# Antibody recognition of a HicA-like toxin

The target is a HicA-like toxin from a HicAB toxin-antitoxin system.

Target sequence: MSKFEKLLLKVLSGKSDKNLSISDLKTLLTQLGFQDRGGAGSHTIYKRDEIPEMINIQSTKDGKAKPYQVKQIREIIIYYKLSKQ

The binder is an antibody Fv, numbered sequentially along each chain rather than by an antibody convention.

Starting design: VH: EVQLVESGGGLVQPGGSLRLSCAASGFTIIVYYMNWVRQAPGKGLEWVGEIFKVGTIRTTHYAESVKGRFTISRDDSKNSLYLQMNSLKTEDTAVYYCARLGSITVITGGKIHHESPWGQGTTVTVSS VL: DIVMTQTPLSLSVTPGQPASISCKSSQSVLLGKSFNNLNWVLQKPGQSPQRLIYEASNRASGVPDRFSGSGSGTDFTLKISRVEAEDVGVYYCMQTKEGNTFGQGTKLEIK

Structure prediction before any mutation:
């Protein structure tokens, strides 16, 4: 299983939401074709032109993603069938 | 190297049953929609069905022509896809492919990767 | 099921000339603002099918730039700017929005 597939599985399964890193989420978004559009302070905005939702990733001191960010990303992947595309 | 290898095809009488297998290597089927597609002799491609099961997501779709007769399943531990075909008709005669029909756009090292692997196919003949 | 209709079903083209294949879907394959669930697939003689175009207009890796896809919603076009001998085969459009369904195929031959 590739690093991409392991990461995609962690997000899709919903079993790892408390144990995913910000770095891993940024990597997954980039690999799914989202573009880093920069941001202010601790925030980084990810966007794909054909998708109206944008994804805001905020740095944390421990480097862990918040479960709601993981859930938000999962919902976008499912709705747009990005794992199919 | 990404590969899909179908097996289990053969000759069967109308009304019979057959189970096709597809072994995947070089990627993990769990995170992808996996598909069966068939091609009758001298005809075009016809989608048979798809499966996607991860966490609480449970998606299985079938073409109307096979709904109620065919069942797609997976064995994640064997990285394998299956097609159970029941109540077979002569119209089901075809080469059966397993495939990843959509590709995930994966960008690593500045390169775009998009793989849509198909197997070589296995032949099913339904004839009296 | 979403029905995909291709025209023409057969093309005979002089090498170096353009070719165009139309694909219409019975329902929109658009998701969100501009995410078109439309692919073009080529099956060369004696080979398994291979993808040429994804998301209506993006070329798959290794596909020459003489292939281009366009369209949105229900109407899509594949164009080959200059047909070469290696382009012989059957071209299919395929929607991926609800299940997956193929057009009838367009056989491309060289005159």
């Amino acid at each position: 299983m590739s690093k991409f597939e392991k990461l995609l599985l962690k997000v899709l399964s919903g079993k790892s939401d408390k144990n995913l890193s910000i770095s891993d989420l940024k990597t997954l978004l980039t690999q799914l074709g989202f573009q880093d559009r920069g941001g202010a302070g601790s925030h980084t905005i990810y966007k794909r032109d054909e998708i109206p939702e944008m994804i805001n990733i905020q740095s944390t001191k421990d480097g862990k993603a918040k479960p709601y960010q993981v859930k938000q990303i999962r919902e976008i992947i499912i709705y747009y069938k990005l794992s199919k595309q | 190297e990404v590969q899909l290898v179908e097996s289990g095809g053969g000759l069967v009488q109308p009304g019979g049953s057959l189970r096709l297998s597809c072994a995947a290597s070089g990627f993990t089927i769990i995170v992808y929609y996996m598909n069966w597609v068939r091609q009758a002799p001298g005809k075009g491609l016809e989608w048979v069905g798809e499966i996607f099961k991860v966490g609480t997501i449970r998606t299985t779709h079938y073409a109307e022509s096979v709904k109620g007769r065919f069942t797609i399943s997976r064995d994640d531990s064997k990285n394998s896809l299956y097609l159970q075909m029941n109540s077979l008709k002569t119209e089901d005669t075809a080469v059966y492919y397993c495939a990843r029909l959509g590709s995930i756009t994966v960008i690593t090292g500045g390169k775009i990767h998009h793989e849509s692997p198909w197997g070589q196919g296995t032949t099913v003949t339904v004839s009296s | 099921d979403i029905v995909m209709t291709q025209t023409p079903l057969s093309l005979s083209v002089t090498p170096g000339q353009p070719a165009s294949i139309s694909c219409k879907s019975s329902q929109s394959v658009l998701l969100g603002k501009s995410f078109n669930n439309l692919n073009w697939v080529l099956q060369k003689p004696g080979q398994s099918p291979q993808r040429l175009i994804y998301e209506a207009s993006n070329r798959a890796s290794g596909v020459p730039d003489r292939f281009s896809g366009s369209g949105s919603g229900t109407d899509f076009t594949l164009k080959i700017s200059r047909v070469e001998a290696e382009d012989v085969g059957v071209y299919y459009c395929m929607q991926t929005k609800e299940g997956n369904t193929f057009g009838q195929g367009t056989k491309l031959e060289i005159k």

The site joins the toxin's N-terminal helix, the loop around E50 and the C-terminal stretch from I78 to Q85, mixing hydrophobic surface with charges of both signs. Every structure here is computed, and every stated effect on binding comes from calculation rather than experiment. Each design modifies the working design, the best so far, and its mutations are carried forward only if it improves on it.

## 1. Heavy-chain G55F + light-chain S34N

Heavy-chain G55 grazes target S13, while light-chain S34 rests against target E50. The pair is disfavored by the calculation, and no reliable pose emerges. Phenylalanine may be too bulky for the glycine's place, but the two effects cannot be separated.

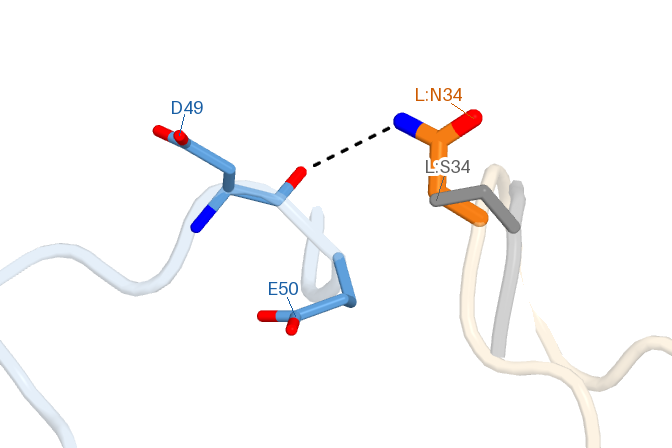
Light-chain S34N beside target D49 and E50, with the old side chain gray, the new one orange and target residues blue. The close-ups each come from a single predicted structure, whose polar contacts are dashed; the text goes by what most predictions agree on, which may be fewer bonds.

## 2. Heavy-chain F52H + S103L

F52 lightly touches target L12 and S83, and S103 hydrogen-bonds to the backbone of target K84 and Q85. The modelled interaction is about unchanged. H52 remains peripheral, while L103 packs against Q85 and keeps a backbone bond to it, but not to K84. Gains and losses elsewhere may cancel.

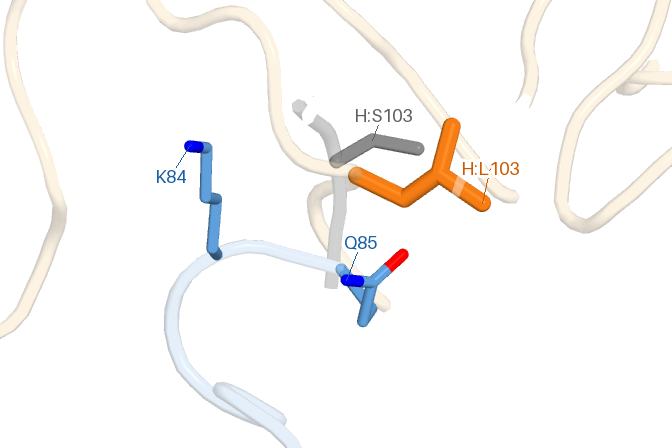
Heavy-chain S103L with target K84 and Q85.

## 3. Heavy-chain I30Y + light-chain S34D

Heavy-chain I30 just reaches target L9, and light-chain S34 lies on target E50. This design is far less likely to bind, by the model, and its placement is uncertain. Repulsion between the aspartate and target D49 and E50 is plausible, though the larger tyrosine could also contribute.

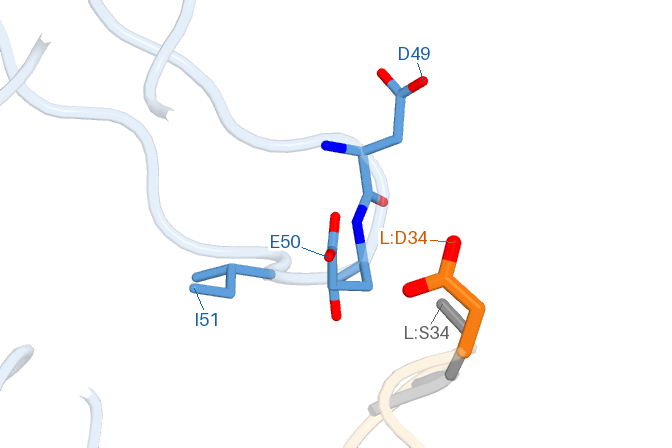
Light-chain S34D, laid onto the earlier design's pose, with target D49, E50 and I51.

## 4. Heavy-chain Y32S + G102Y

Y32 packs against target E5 and hydrogen-bonds to it, while G102 skims target K84 and Q85. The modelled interaction gets weaker, with no dependable structure. Serine is probably too short to replace Y32, and a ring at position 102 may crowd the toxin's tail.

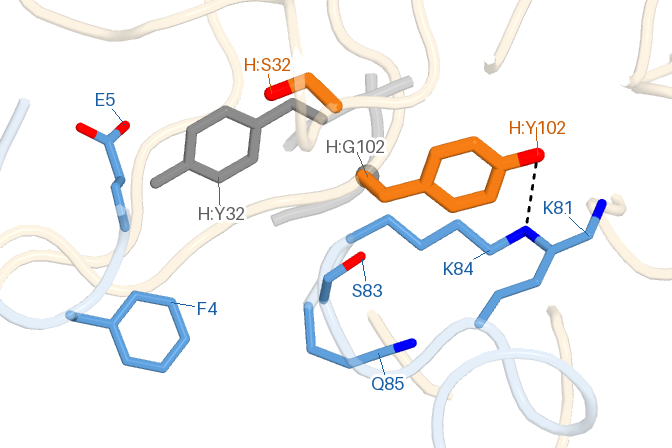
Heavy-chain Y32S + G102Y with target residues including E5, K84 and Q85.

## 5. Light-chain K97E + N100Y

The backbone of K97 hydrogen-bonds to target K81, and N100 bonds to target K84. The calculation strongly disfavors the pair and cannot settle on a pose. Since glutamate could in principle keep a backbone bond, suspicion falls on replacing a small polar partner of K84 with tyrosine, although neither mutation is tested alone.

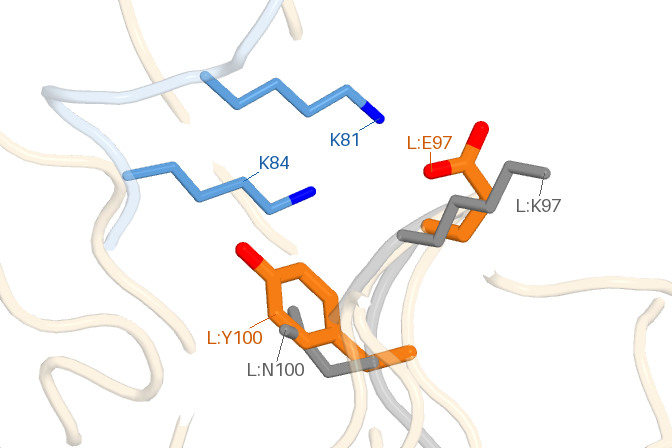
Light-chain K97E + N100Y with target K81 and K84.

## 6. Heavy-chain Y32F + Y33N

Y32 hydrogen-bonds to target E5, and Y33 lies against target K84. Predicted binding becomes much weaker, and the new contacts cannot be trusted. Phenylalanine lacks the hydroxyl that suits a carboxylate, and asparagine lacks a ring to cover a lysine, so either loss could matter.

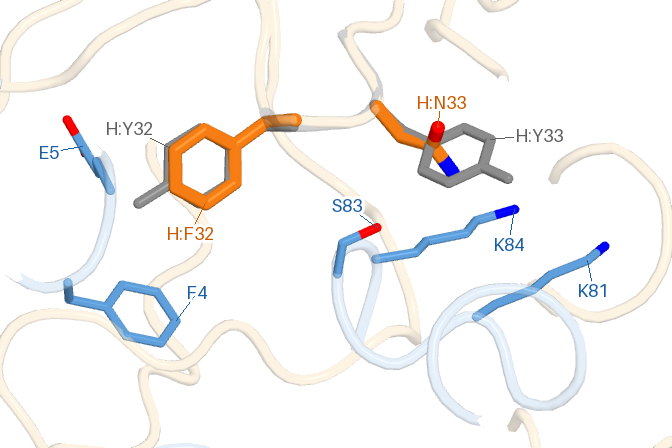
Heavy-chain Y32F + Y33N, laid onto the earlier design's pose, with target residues including E5, S83 and K84.

## 7. Light-chain F35M

F35, in CDR-L1, contacts target E50, L82 and Q85. The mutation is favored by the calculation and enters the working design. M35 keeps E50 and L82, gives up Q85 and reaches I51 and Y80. A flexible nonpolar chain probably fits among these hydrophobic residues better than a rigid ring.

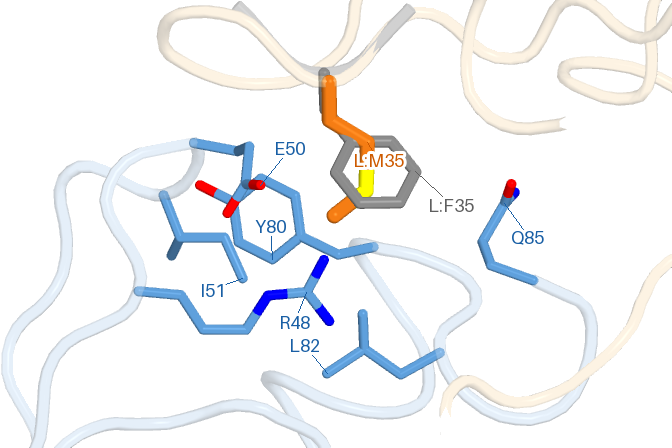
Light-chain F35M with target residues including E50, I51, Y80 and L82.

## 8. Heavy-chain I107V

I107, in CDR-H3, pairs its backbone with that of target Q31 and touches target G33. The calculation has no clear preference. Valine loses the G33 contact but keeps the hydrogen bond, suggesting that isoleucine's extra carbon adds little.

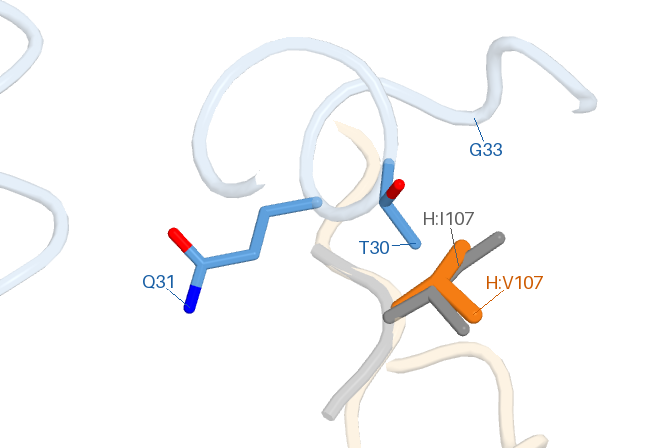
Heavy-chain I107V with target T30, Q31 and G33.

## 9. Heavy-chain V31I + G102D

V31 sits on target E5, L8 and L9, while G102 makes only glancing contact with target K84 and Q85. By the model, this design is less likely to bind. I31 keeps the same partners and D102 presses against K84 and Q85, while heavy-chain T28 loses its hydrogen bonds to E5. Crowding at either position may outweigh any attraction between aspartate and lysine.

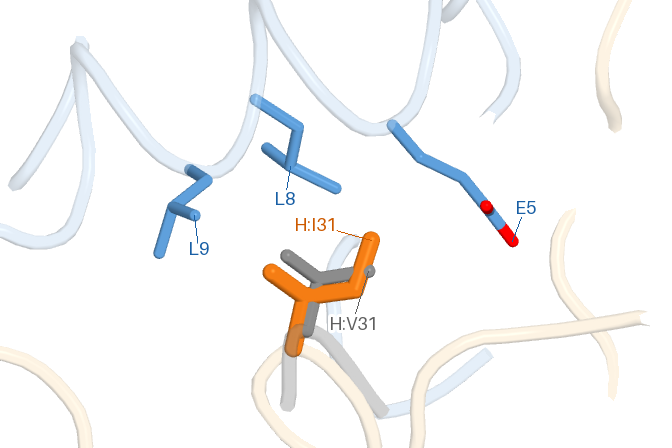
Heavy-chain V31I with target E5, L8 and L9.

## 10. Heavy-chain G55P

G55, in CDR-H2, brushes target S13. Predicted binding stays about level. Proline packs against target S13 and K15, and heavy-chain T56 gains contacts with target L12 and R74. The contacts do not explain why this brings no benefit.

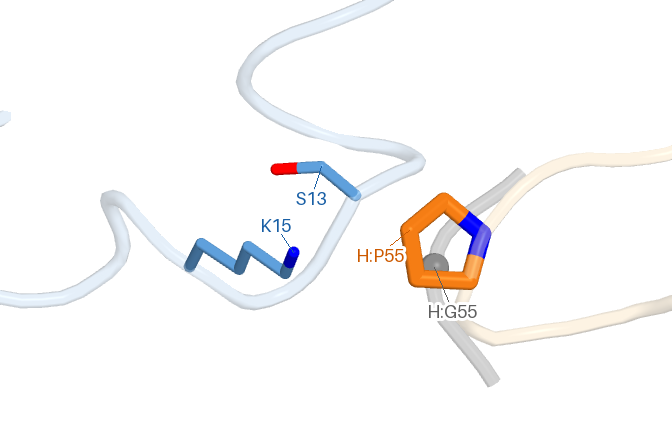
Heavy-chain G55P with target S13 and K15.

## 11. Heavy-chain G102L + light-chain T96S

Heavy-chain G102 borders target K84 and Q85, while light-chain T96 packs against K84 and bonds to it through its backbone. The modelled interaction weakens. S96 keeps the bond but loses the packing, L102 contacts both tail residues, and heavy-chain S103 loses its backbone bond to K84. All three designs that enlarge G102 are disfavored, suggesting limited room, but each carries a second mutation.

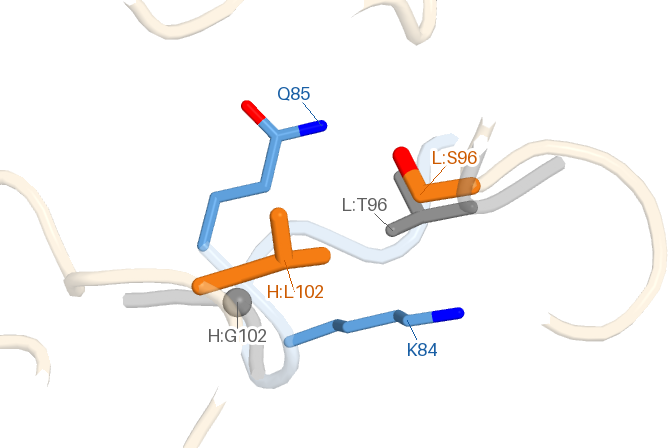
Heavy-chain G102L + light-chain T96S with target K84 and Q85.

## 12. Heavy-chain T28N

T28, in CDR-H1, touches target M1 and hydrogen-bonds to target E5. The change is roughly neutral in the calculation. N28 keeps M1 but loses the bonds, while heavy-chain I30 gains packing against target L9. Either that packing compensates or the bonds are worth little, which cautions against blaming their loss alone for design 9.

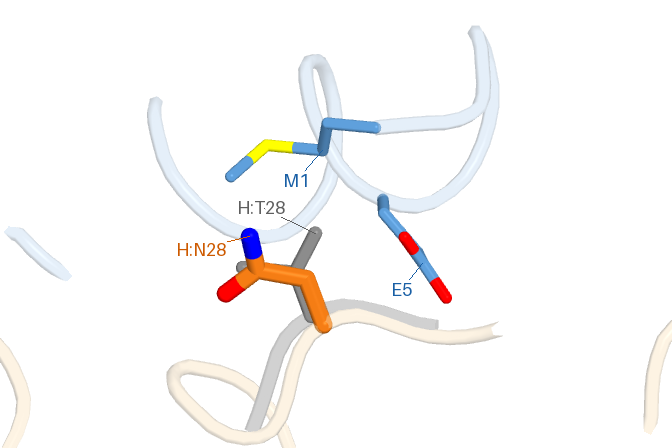
Heavy-chain T28N with target M1 and E5.

## 13. Heavy-chain E50L

Heavy-chain E50 forms a salt bridge with target K84. Leucine is disfavored by the calculation. It scarcely reaches K84, and heavy-chain S103 loses its backbone bond to that residue. The likely cost is leaving a closely surrounded positive charge without its counter-charge.

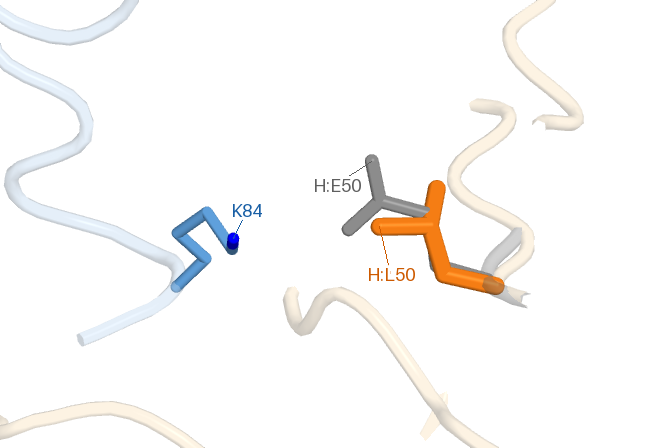
Heavy-chain E50L with target K84.

## 14. Light-chain N37R

N37, in CDR-L1, hydrogen-bonds to target Q85. The modelled interaction gets much stronger, and N37R joins F35M in the working design.

R37 hydrogen-bonds to the backbone of target Y80, K81 and K84. Arginine's reach and multiple donors probably let it gather carbonyls left free where the toxin's last helix ends, a place that generally suits positive charge. Heavy-chain V31 and Y33 also gain contacts with target S83, although some backbone bonds elsewhere are lost.

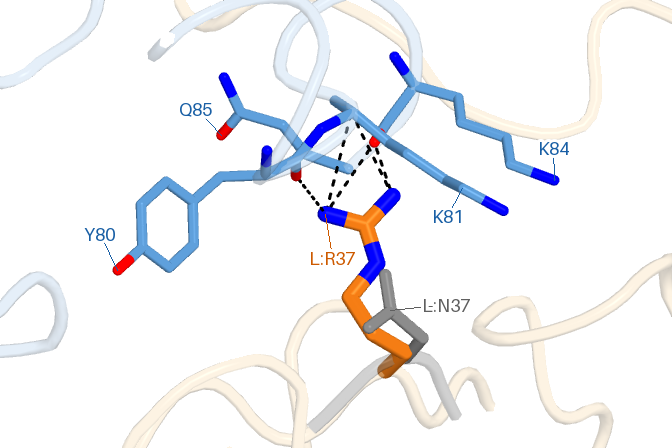
Light-chain N37R with target Y80, K81, K84 and Q85.

## 15. Light-chain K97R

K97, in CDR-L3, holds target K81 through a backbone hydrogen bond. The design is about as likely to bind as before, by the model. R97 keeps that bond, as expected for a main-chain contact, while other contacts shift without evident net gain.

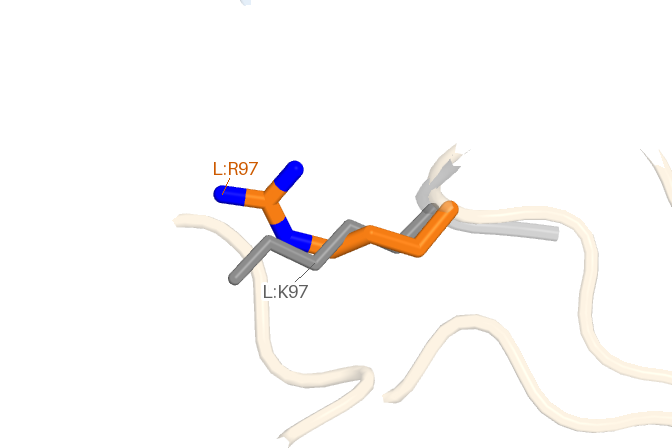
Light-chain K97R, with no target residue close enough to be drawn.

## 16. Heavy-chain S103G + light-chain S34K

Heavy-chain S103 now only grazes target K84 and Q85, and light-chain S34 bonds to the backbone of target E50. The calculation favors the pair, and both enter the working design.

K34 packs against target E50, G103 stays marginal, and light-chain L31 and R37 gain packing against target K81 and Q85, respectively. No salt bridge to K34 appears, but positive charge may suit this acidic loop, consistent with the disfavored asparagine and aspartate designs. Glycine might also relax CDR-H3, so neither mutation can take sole credit.

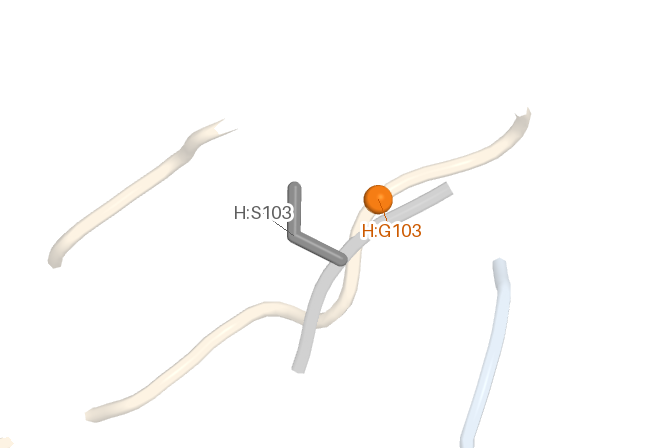
Heavy-chain S103G, with no target residue close enough to be drawn.

## 17. Heavy-chain E50W + light-chain T96W

Both residues engage target K84, heavy-chain E50 by a salt bridge and light-chain T96 through its backbone. The model finds this design far less likely to bind and offers no reliable pose. The tryptophans remove a counter-charge and probably fill space that the lysine needs.

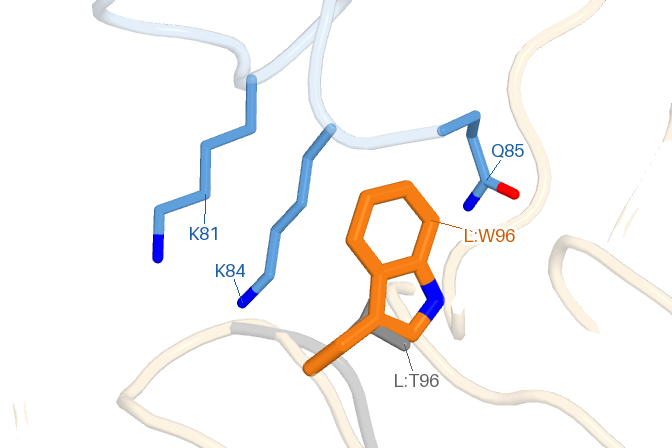
Light-chain T96W with target K81, K84 and Q85.

## What the toxin wants from a binder

Design 16 is the best overall and is strongly favored over the start by the calculation, with a confidently predicted interface. It carries heavy-chain S103G and light-chain S34K + F35M + N37R.

Final design: VH: EVQLVESGGGLVQPGGSLRLSCAASGFTIIVYYMNWVRQAPGKGLEWVGEIFKVGTIRTTHYAESVKGRFTISRDDSKNSLYLQMNSLKTEDTAVYYCARLGGITVITGGKIHHESPWGQGTTVTVSS VL: DIVMTQTPLSLSVTPGQPASISCKSSQSVLLGKKMNRLNWVLQKPGQSPQRLIYEASNRASGVPDRFSGSGSGTDFTLKISRVEAEDVGVYYCMQTKEGNTFGQGTKLEIK

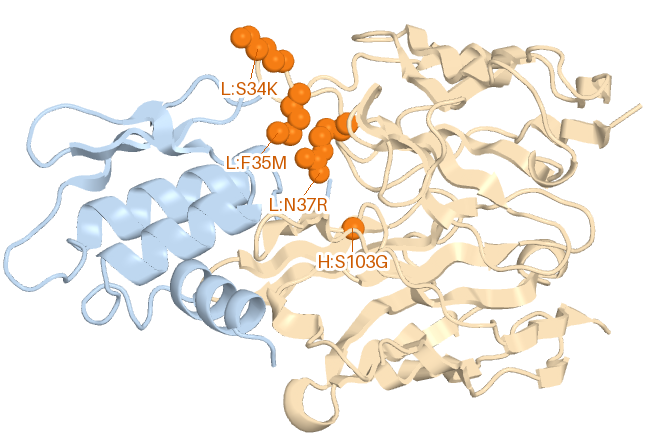
The whole final complex, with the target pale blue, the binder pale orange and side chains that differ from the start as orange spheres.

The predictions favor a binder built around the toxin's C-terminal stretch. Light-chain position 37 is best served by arginine, which bonds to the target backbone. Target K84 prefers an acid at heavy-chain position 50, with heavy-chain Y33 and the compact, polar light-chain T96 and N100 around it. Flexible, nonpolar methionine suits light-chain position 35, while lysine at light-chain 34 and glycine at heavy-chain 103 are favored as a pair. Heavy-chain V31, Y32 and I104 cover the toxin's N-terminal helix.

The predictions argue against removing the counter-charge to K84. Less certainly, because the mutations come in pairs, they disfavor adding bulk around that lysine, enlarging heavy-chain G102, replacing heavy-chain Y32 and Y33, or placing an acid beside target E50. Additional contacts alone do not ensure stronger predicted binding, which appears to depend on matching the local shape and charge.